# Editing a nanobody against the chaperone SycN

Target, the type III secretion chaperone SycN from Gammaproteobacteria: MGIELVLDELAYLWGIPLSLEKGAIQIIGKDGSEWFLECPDDSGLLTIHTSLGLRPETVKEYQYWLSLNTNRSKLSFSWVGLQKGIVCLGVSLPSEFLDATLLSNLFDNLYELRENLIQH

Starting nanobody (VHH): DVQLVESGGGLVQPGGSLRLSCAASGDILSSRSTGWYRQAPGKQRELVATIFKSGGTVYADSVKGRFTISRDNAKNTVYLQMNSLRPEDTAVYYCNAAPSAIVVGPNDYWGQGTLVTVSS

Modelled complex:
């Protein structure tokens, strides 16, 4: 199923418009959180990511976030990284295996994980 | 044709407890993220707690440790146990059932609200 059709179905499910602009969508969550859905060009890869709003400053803080990427019990298939010095959380999957229900569930799971990581 | 009905609100002294219930008239809670919102006079409606389809939960910082959301799928009901109530918890509490845990949209179901007053 093409990504545009999946996004049309998700938009119908959520009741809000979702269309890629330069291969990305920004979504403002109910708590003010920023969410990005990216599927650039014809890459075949869809990425969802969100900012945690945390800025590491010490080596220990960088080591903590970096070490999470090998902690499968905490992150499963998700990843953490830095974008403009701020911690972000994301998941990347081949778009050809997605449908609107799975994509909606990915957003839900990532939101729950985000909140747990902020609380650490 | 689907309705959410809140109950359990009332007047309570600071430090007291209340249990709110949200009963759904249809089988919509198993396929939706459900939550509690509250709106105090003159304030915007704010998220209090969410329970995901998975059973995971998220809470607003202001209620963490004092409130507990739970779900009984057999009774098609979501609960909010509110302990150690404070005057700032005074609000109308609304139940929400949404296809998305991250956005509020027109495909959400809302209850009519139940008033909680915390006053000496």
């Amino acid at each position: 199923m093409g990504i545009e059709l999946v996004l049309d179905e998700l938009a119908y499910l959520w009741g809000i418009p979702l269309s890629l602009e330069k291969g990305a969508i920004q979504i403002i969550g109910k708590d003010g959180s920023e969410w990005f859905l990216e599927c650039p060009d014809d890459s075949g890869l869809l990425t969802i990511h969100t900012s945690l709003g945390l800025r590491p400053e010490t080596v220990k803080e960088y080591q903590y976030w970096l070490s999470l990427n090998t902690n499968r019990s905490k992150l499963s298939f998700s990843w953490v990284g830095l974008q403009k010095g701020i911690v972000c959380l994301g998941v990347s999957l081949p778009s050809e295996f997605l449908d609107a229900t799975l994509l909606s569930n990915l957003f839900d799971n990532l939101y729950e994980l985000r909140e747990n990581l902020i609380q650490h | 044709d689907v309705q959410l009905v809140e109950s359990g609100g009332g007047l309570v002294q600071p430090g007291g407890s209340l249990r709110l219930s949200c009963a759904a008239s249809g089988d919509i809670l198993s396929s939706r993220s459900t939550g509690w919102y509250r709106q105090a006079p003159g304030k915007q409606r704010e998220l209090v707690a969410t329970i995901f389809k998975s059973g995971g939960t998220v809470y607003a910082d202001s209620v963490k440790g004092r409130f507990t959301i739970s779900r009984d799928n057999a009774k098609n009901t979501v609960y909010l146990q509110m302990n150690s109530l404070r005057p700032e918890d005074t609000a109308v509490y609304y139940c929400n059932a949404a296809p998305s845990a991250i956005v509020v949209g027109p495909n959400d179901y809302w209850g009519q609200g139940t008033l909680v007053t915390v006053s000496s």

The site on SycN combines hydrophobic residues, including Trp14, Trp35, Phe107 and Tyr111, with polar helix residues such as Ser104, Asn105, Asp108, Asn109 and Glu112, and a loop bearing Lys30. The binder meets it mainly through two complementarity-determining loops, CDR2 and CDR3.

All structures and binding changes here are computational predictions, unconfirmed by measurement. Numbering is sequential along each chain and follows no antibody scheme. Each step edits the baseline, the best binder so far, and residues belong to the binder unless assigned to the target, SycN.

## Step 1: Pro99 to Ser and Ser100 to Glu

Problem: What happens when CDR3 takes Pro99 to Ser and Ser100 to Glu?

Solution: The pair is predicted to destabilize the complex strongly, so the baseline stays. Both original residues rest against target Trp14, and Pro99 also meets target Leu13 and Ser104. The edited binder cannot be placed reliably. Lost proline rigidity or a charge beside an aromatic ring could be responsible.

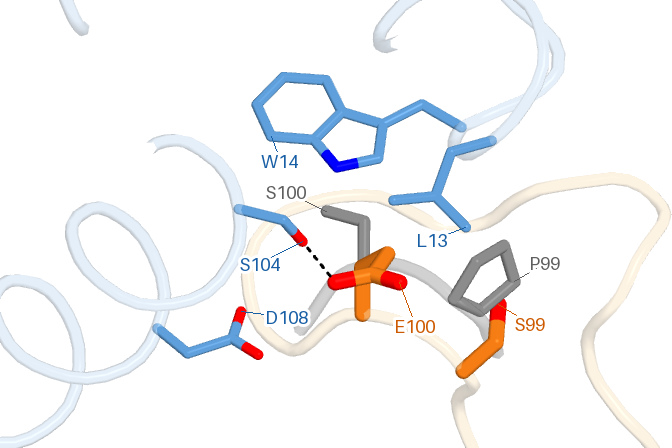
Pro99 to Ser and Ser100 to Glu, with old side chains gray, new ones orange, and target Leu13, Trp14, Ser104 and Asp108 blue. Only one of the repeated predictions is pictured each time, with dashes for its possible hydrogen bonds; only those that persist from model to model count as bonds in the text.

## Step 2: Phe52 to Gly

Problem: How does Phe52 to Gly, in CDR2, fare?

Solution: It is predicted to be harmless, without displacing the baseline. Phenylalanine lies against target Asp108, Tyr111 and Glu112, while glycine only grazes the last. New contacts from Val58 to target Tyr111 and from Val104 to target Lys30 may compensate.

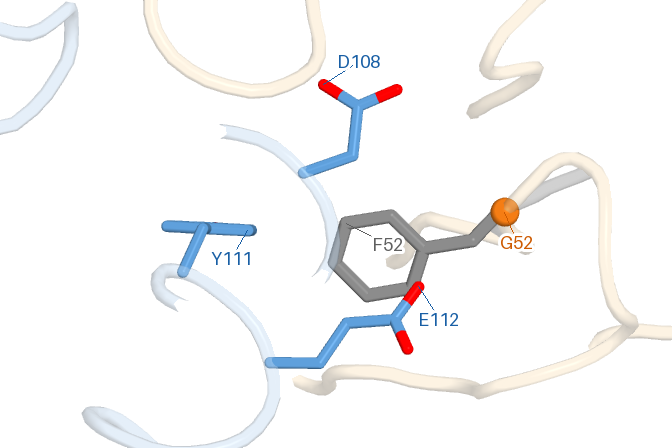
Phe52 to Gly beside target Asp108, Tyr111 and Glu112.

## Step 3: Phe52 to Leu

Problem: What does Phe52 to Leu do at the same position?

Solution: It is predicted to stabilize the complex and joins the baseline. Leucine gives up target Asp108 but keeps target Glu112 and Tyr111, whose ring Val58 now also reaches. A smaller aliphatic side chain may fit this helix more comfortably than a rigid ring.

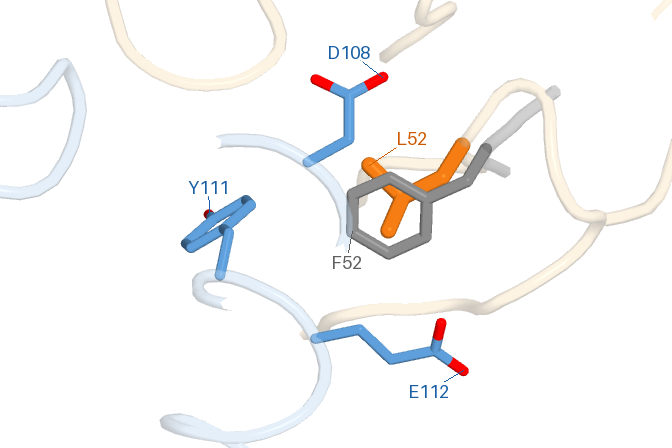
Phe52 to Leu beside target Asp108, Tyr111 and Glu112.

## Step 4: Leu52 to Val

Problem: What follows from Leu52 to Val in CDR2?

Solution: The predicted effect is neutral, and leucine stays. Valine trades target Tyr111 and Glu112 for target Asp108. Ser33, Tyr37 and Lys53 gain hydrogen bonds to SycN, perhaps offsetting its shorter reach.

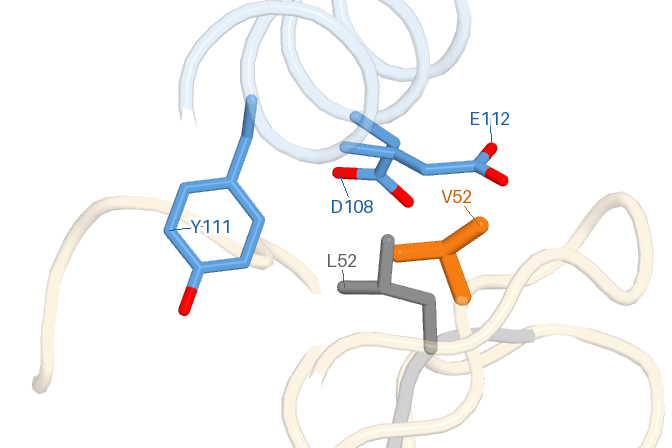
Leu52 to Val with target Asp108, Tyr111 and Glu112.

## Step 5: Ser33 to Gly

Problem: How does the complex respond to Ser33 to Gly in CDR1?

Solution: This edit is predicted to be harmless, but is not carried forward. Neither residue holds a steady contact with SycN, so there is probably little to lose.

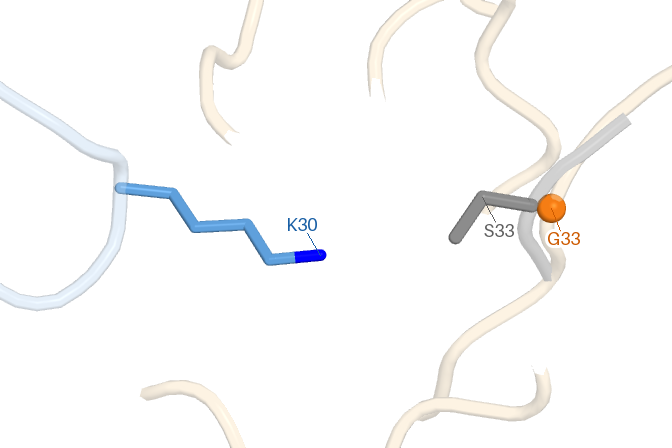
Ser33 to Gly with target Lys30.

## Step 6: Gly56 to Asn

Problem: What does Gly56 to Asn do in CDR2?

Solution: It is predicted to be harmful, and glycine remains. Glycine only brushes target Glu112, whereas asparagine lies against it and forms a hydrogen bond. These gains do not explain the result. The loop may need a backbone shape that glycine adopts more easily.

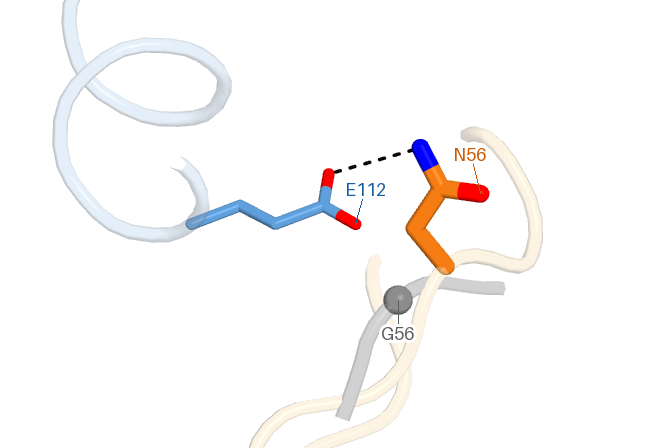
Gly56 to Asn beside target Glu112.

## Step 7: Leu52 to His and Val103 to Leu

Problem: How do Leu52 to His in CDR2 and Val103 to Leu in CDR3 fare?

Solution: Together they are predicted to destabilize the complex, and both are dropped. His52 leaves target Tyr111 and Glu112 for target Asp108, with which Lys53 loses its salt bridge. Leu103 keeps target Trp14 but loses target Ile16. Either edit could carry the cost.

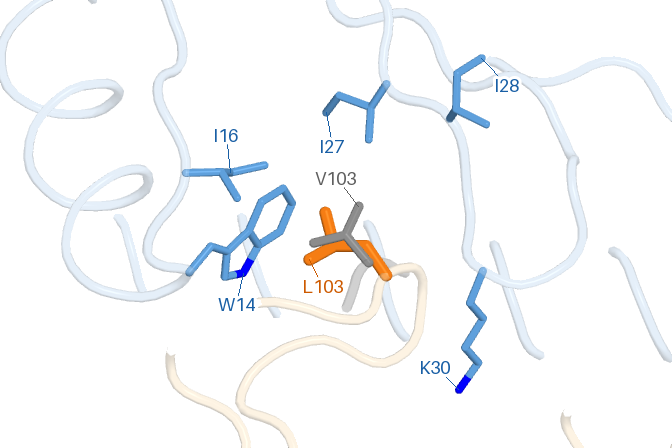
Val103 to Leu with target Trp14, Ile16 and Lys30.

## Step 8: Ile102 to Leu

Problem: What is the effect of Ile102 to Leu in CDR3?

Solution: The swap is predicted to be harmful, so isoleucine stays. The backbone hydrogen bond to target Lys30 survives, as does packing against target Trp35 and Phe107, but target Gly29 replaces target Tyr111 as a partner. Isoleucine's branching apparently suits this aromatic pocket better.

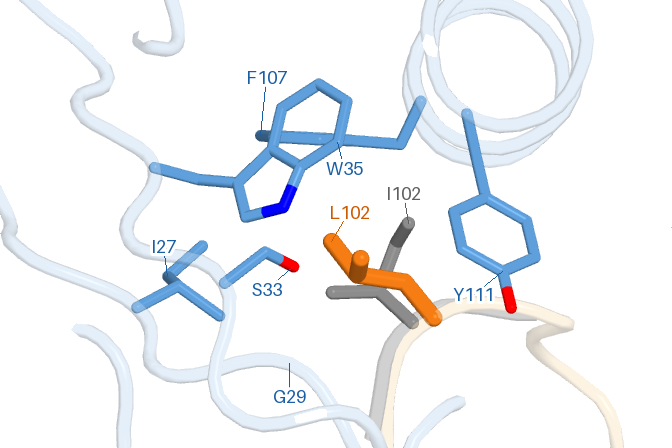
Ile102 to Leu among target Gly29, Trp35, Phe107 and Tyr111.

## Step 9: Ile102 to Arg

Problem: How does Ile102 to Arg fare at that position?

Solution: It is predicted to destabilize the complex greatly and is discarded. Arginine leaves the aromatic pocket for target Trp14 and Ile16, and both it and Ala101 lose their backbone hydrogen bonds to target Lys30. The pocket probably cannot house a long, charged side chain.

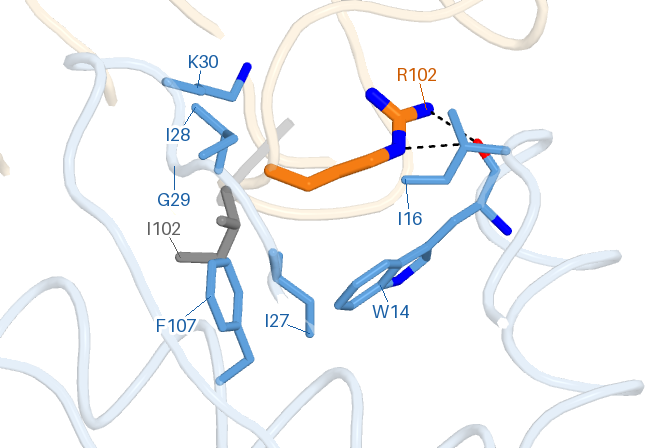
Ile102 to Arg with target Trp14, Ile16, Lys30 and Phe107.

## Step 10: Val58 to Ile and Ser100 to Asp

Problem: What comes of Val58 to Ile in CDR2 with Ser100 to Asp in CDR3?

Solution: The combination is predicted to be very harmful, and the baseline holds. Ile58 keeps target Tyr111 and Glu115 and adds target Glu112. Asp100 stays against target Trp14, which Pro99 loses. Burying a carboxylate there may be costly, though neither edit is tested alone.

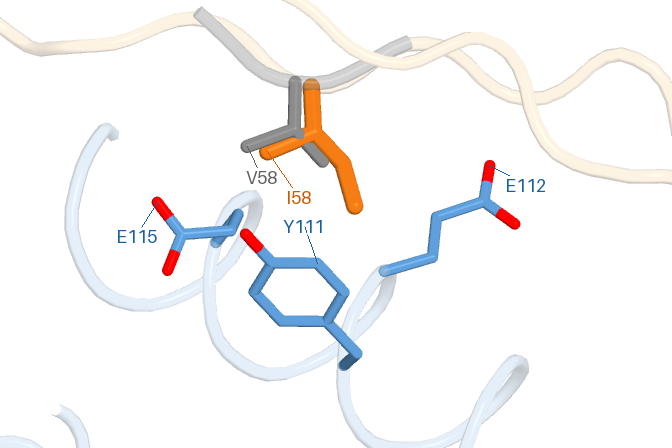
Val58 to Ile beside target Tyr111, Glu112 and Glu115.

## Step 11: Ser100 to Arg

Problem: What does Ser100 to Arg do in CDR3?

Solution: It is predicted to destabilize the complex strongly and is not kept. Arginine retains target Trp14, adding a hydrogen bond to target Asn105 and a salt bridge to target Asp108. However, Lys53 loses that asparagine and Pro99 loses target Leu13. The new bonds may not repay stripping water from a charged group.

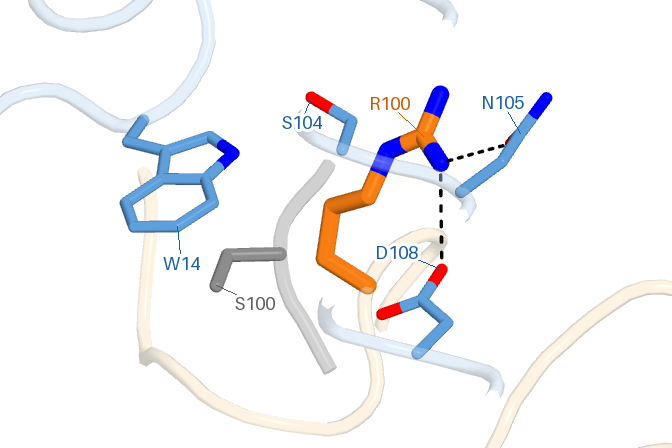
Ser100 to Arg with target Trp14, Ser104, Asn105 and Asp108.

## Step 12: Ser54 to Thr and Ser100 to Leu

Problem: What comes of Ser54 to Thr in CDR2 with Ser100 to Leu in CDR3?

Solution: The pair is predicted to be helpful, and both enter the baseline. Position 54 moves its hydrogen bond from target Glu112 to target Asn109 and settles against target Asn105. Leu100 keeps target Trp14 and adds target Phe107. Covering both rings with a nonpolar side chain plausibly helps, but the credit cannot be divided.

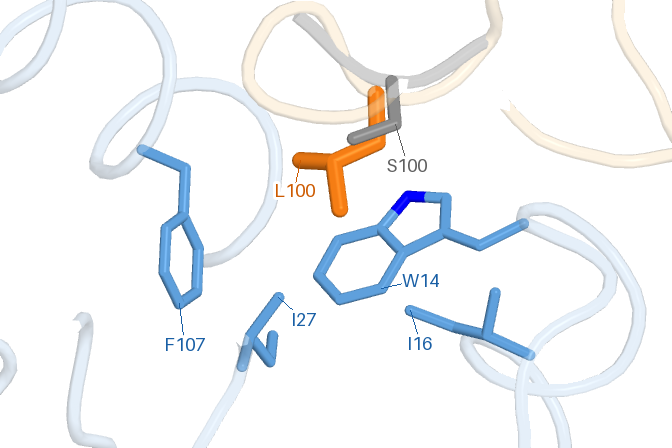
Ser100 to Leu among target Trp14, Ile16, Ile27 and Phe107.

## Step 13: Gly56 to Tyr and Leu100 to Phe

Problem: How do Gly56 to Tyr in CDR2 and Leu100 to Phe in CDR3 fare?

Solution: They are predicted to be very harmful together, and neither is kept. Tyr56 extends from target Glu112 to target Gln119, while Phe100 exchanges target Phe107 for target Leu13 and Ser104. The binder shifts, and Tyr37 and Lys53 each lose a hydrogen bond. Either ring may be too bulky.

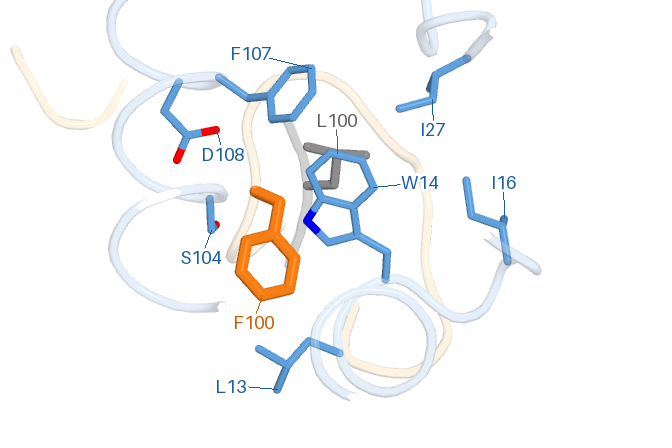
Leu100 to Phe with target Leu13, Trp14, Ser104 and Phe107.

## Step 14: Gly56 to Arg

Problem: What follows from Gly56 to Arg in CDR2?

Solution: Arginine is predicted to destabilize the complex, so glycine stays. It gains a hydrogen bond to target Asn109 and a salt bridge to target Glu112, but Thr54 and Thr57 lose their bonds to those same residues. It seems to compete with its neighbours.

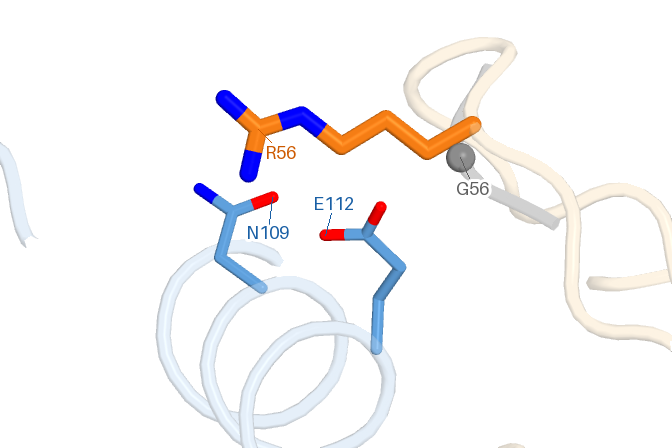
Gly56 to Arg beside target Asn109 and Glu112.

## Step 15: Val58 to Trp and Ile102 to Val

Problem: What happens with Val58 to Trp in CDR2 and Ile102 to Val in CDR3?

Solution: The pair is predicted to destabilize the complex greatly and is dropped. Val102 keeps isoleucine's partners, and Trp58 adds target Asp31 and a hydrogen bond to target Glu115, but Tyr37, Leu52 and Lys53 lose contacts. Tryptophan may crowd the interface, or valine may underfill the pocket.

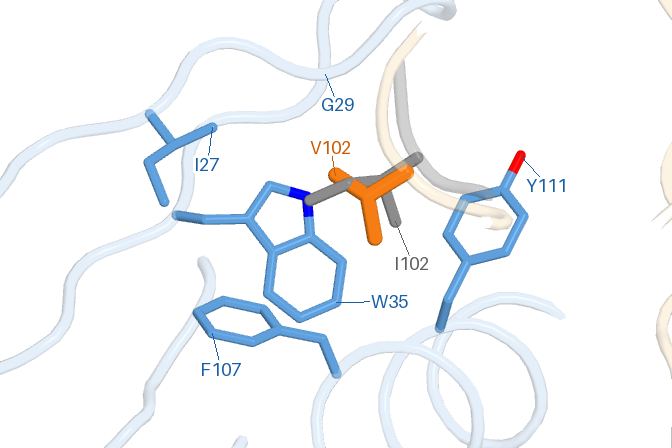
Ile102 to Val among target Trp35, Phe107 and Tyr111.

## Step 16: Thr57 to Ile and Leu100 to Ile

Problem: What do Thr57 to Ile in CDR2 and Leu100 to Ile in CDR3 do?

Solution: They are predicted to be harmless, and the baseline stands. Position 57 loses its backbone hydrogen bond to target Glu112. Ile100 covers target Trp14 and Phe107 as leucine does, suggesting that either isomer fits.

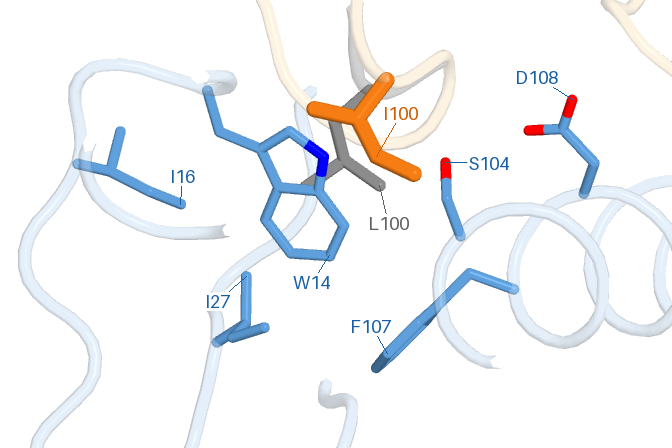
Leu100 to Ile with target Trp14, Ile16 and Phe107.

## Step 17: Ser33 to Val

Problem: How does Ser33 to Val, in CDR1, fare?

Solution: It is predicted to be harmful, and serine remains. Both residues merely skim target Asp108, so the cost may be indirect. Despite some gains nearby, Leu52 loses target Tyr111 and Lys53 loses hydrogen bonds to target Ser104 and Asp108, as though valine nudges CDR2.

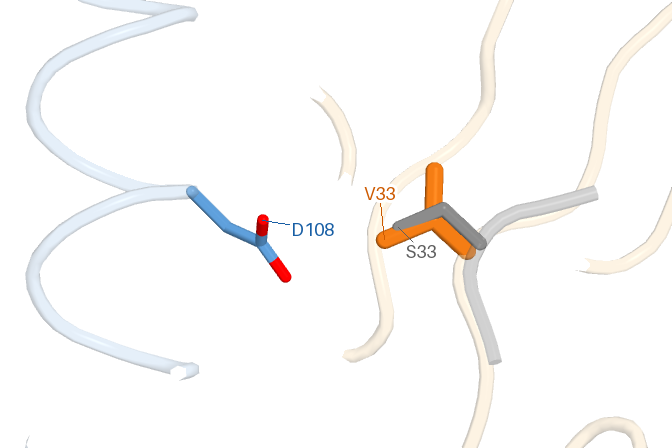
Ser33 to Val near target Asp108.

## Step 18: Lys53 to Arg and Gly56 to Asn

Problem: What happens when CDR2 takes Lys53 to Arg and Gly56 to Asn?

Solution: These edits are predicted to destabilize the complex and are set aside. Arg53 preserves the salt bridge to target Asp108. Asn56 presses on target Glu112, while Thr54 and Thr57 lose their hydrogen bonds. Step 6 makes asparagine the likelier cause, leaving arginine's effect uncertain.

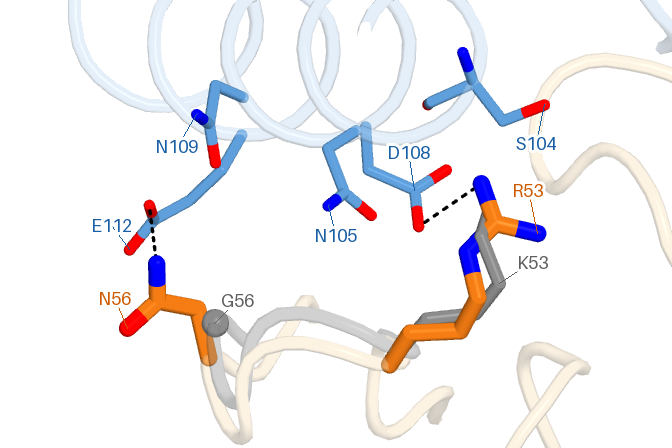
Lys53 to Arg and Gly56 to Asn with target Ser104, Asp108, Asn109 and Glu112.

## Step 19: Leu52 to Gln

Problem: What is the effect of Leu52 to Gln in CDR2?

Solution: Glutamine is predicted to be harmful, so leucine stays. It keeps target Asp108 and Tyr111 but loses target Glu112, and Lys53 loses its backbone bond to target Asp108. A polar amide probably suits the tyrosine's neighbourhood less well.

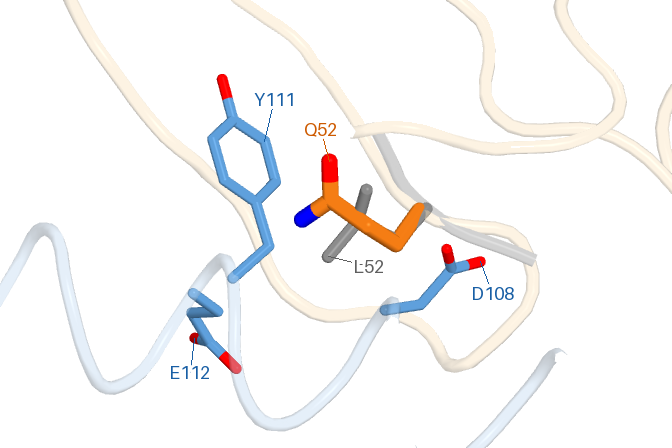
Leu52 to Gln beside target Asp108, Tyr111 and Glu112.

## What SycN wants from a binder

The best design carries Phe52 to Leu, Ser54 to Thr and Ser100 to Leu, which together are predicted to stabilize the complex greatly relative to the start, with a confidently modelled interface.

Its sequence: DVQLVESGGGLVQPGGSLRLSCAASGDILSSRSTGWYRQAPGKQRELVATILKTGGTVYADSVKGRFTISRDNAKNTVYLQMNSLRPEDTAVYYCNAAPLAIVVGPNDYWGQGTLVTVSS

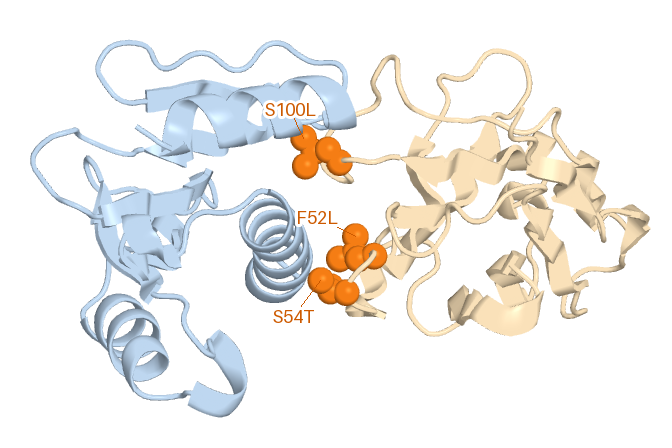
The final complex, with SycN pale blue, the binder pale orange, and side chains that differ from the start as orange spheres.

In CDR3, the predictions favor medium-sized aliphatic side chains against SycN's aromatic residues: leucine or isoleucine at 100 for target Trp14 and Phe107, and isoleucine at 102 for target Trp35, Phe107 and Tyr111. Around them, the backbones of Ala101 and Ile102 bond to target Lys30, while Pro99 and Asn107 meet target Leu13 and Trp14.

In CDR2, they favor leucine or valine at 52 and glycine at 56. The best model also pairs Lys53 with target Asp108, Thr54 with target Asn109, and Val58 with target Tyr111 and Glu115. Position 33 in CDR1 does best kept small.

The predictions disfavor charge at 100 or 102, polar side chains at 52 and, on the weaker evidence of paired edits, large rings at 56, 58 or 100. They favor preserving a snug fit and the existing polar network over adding bonds at a neighbour's expense.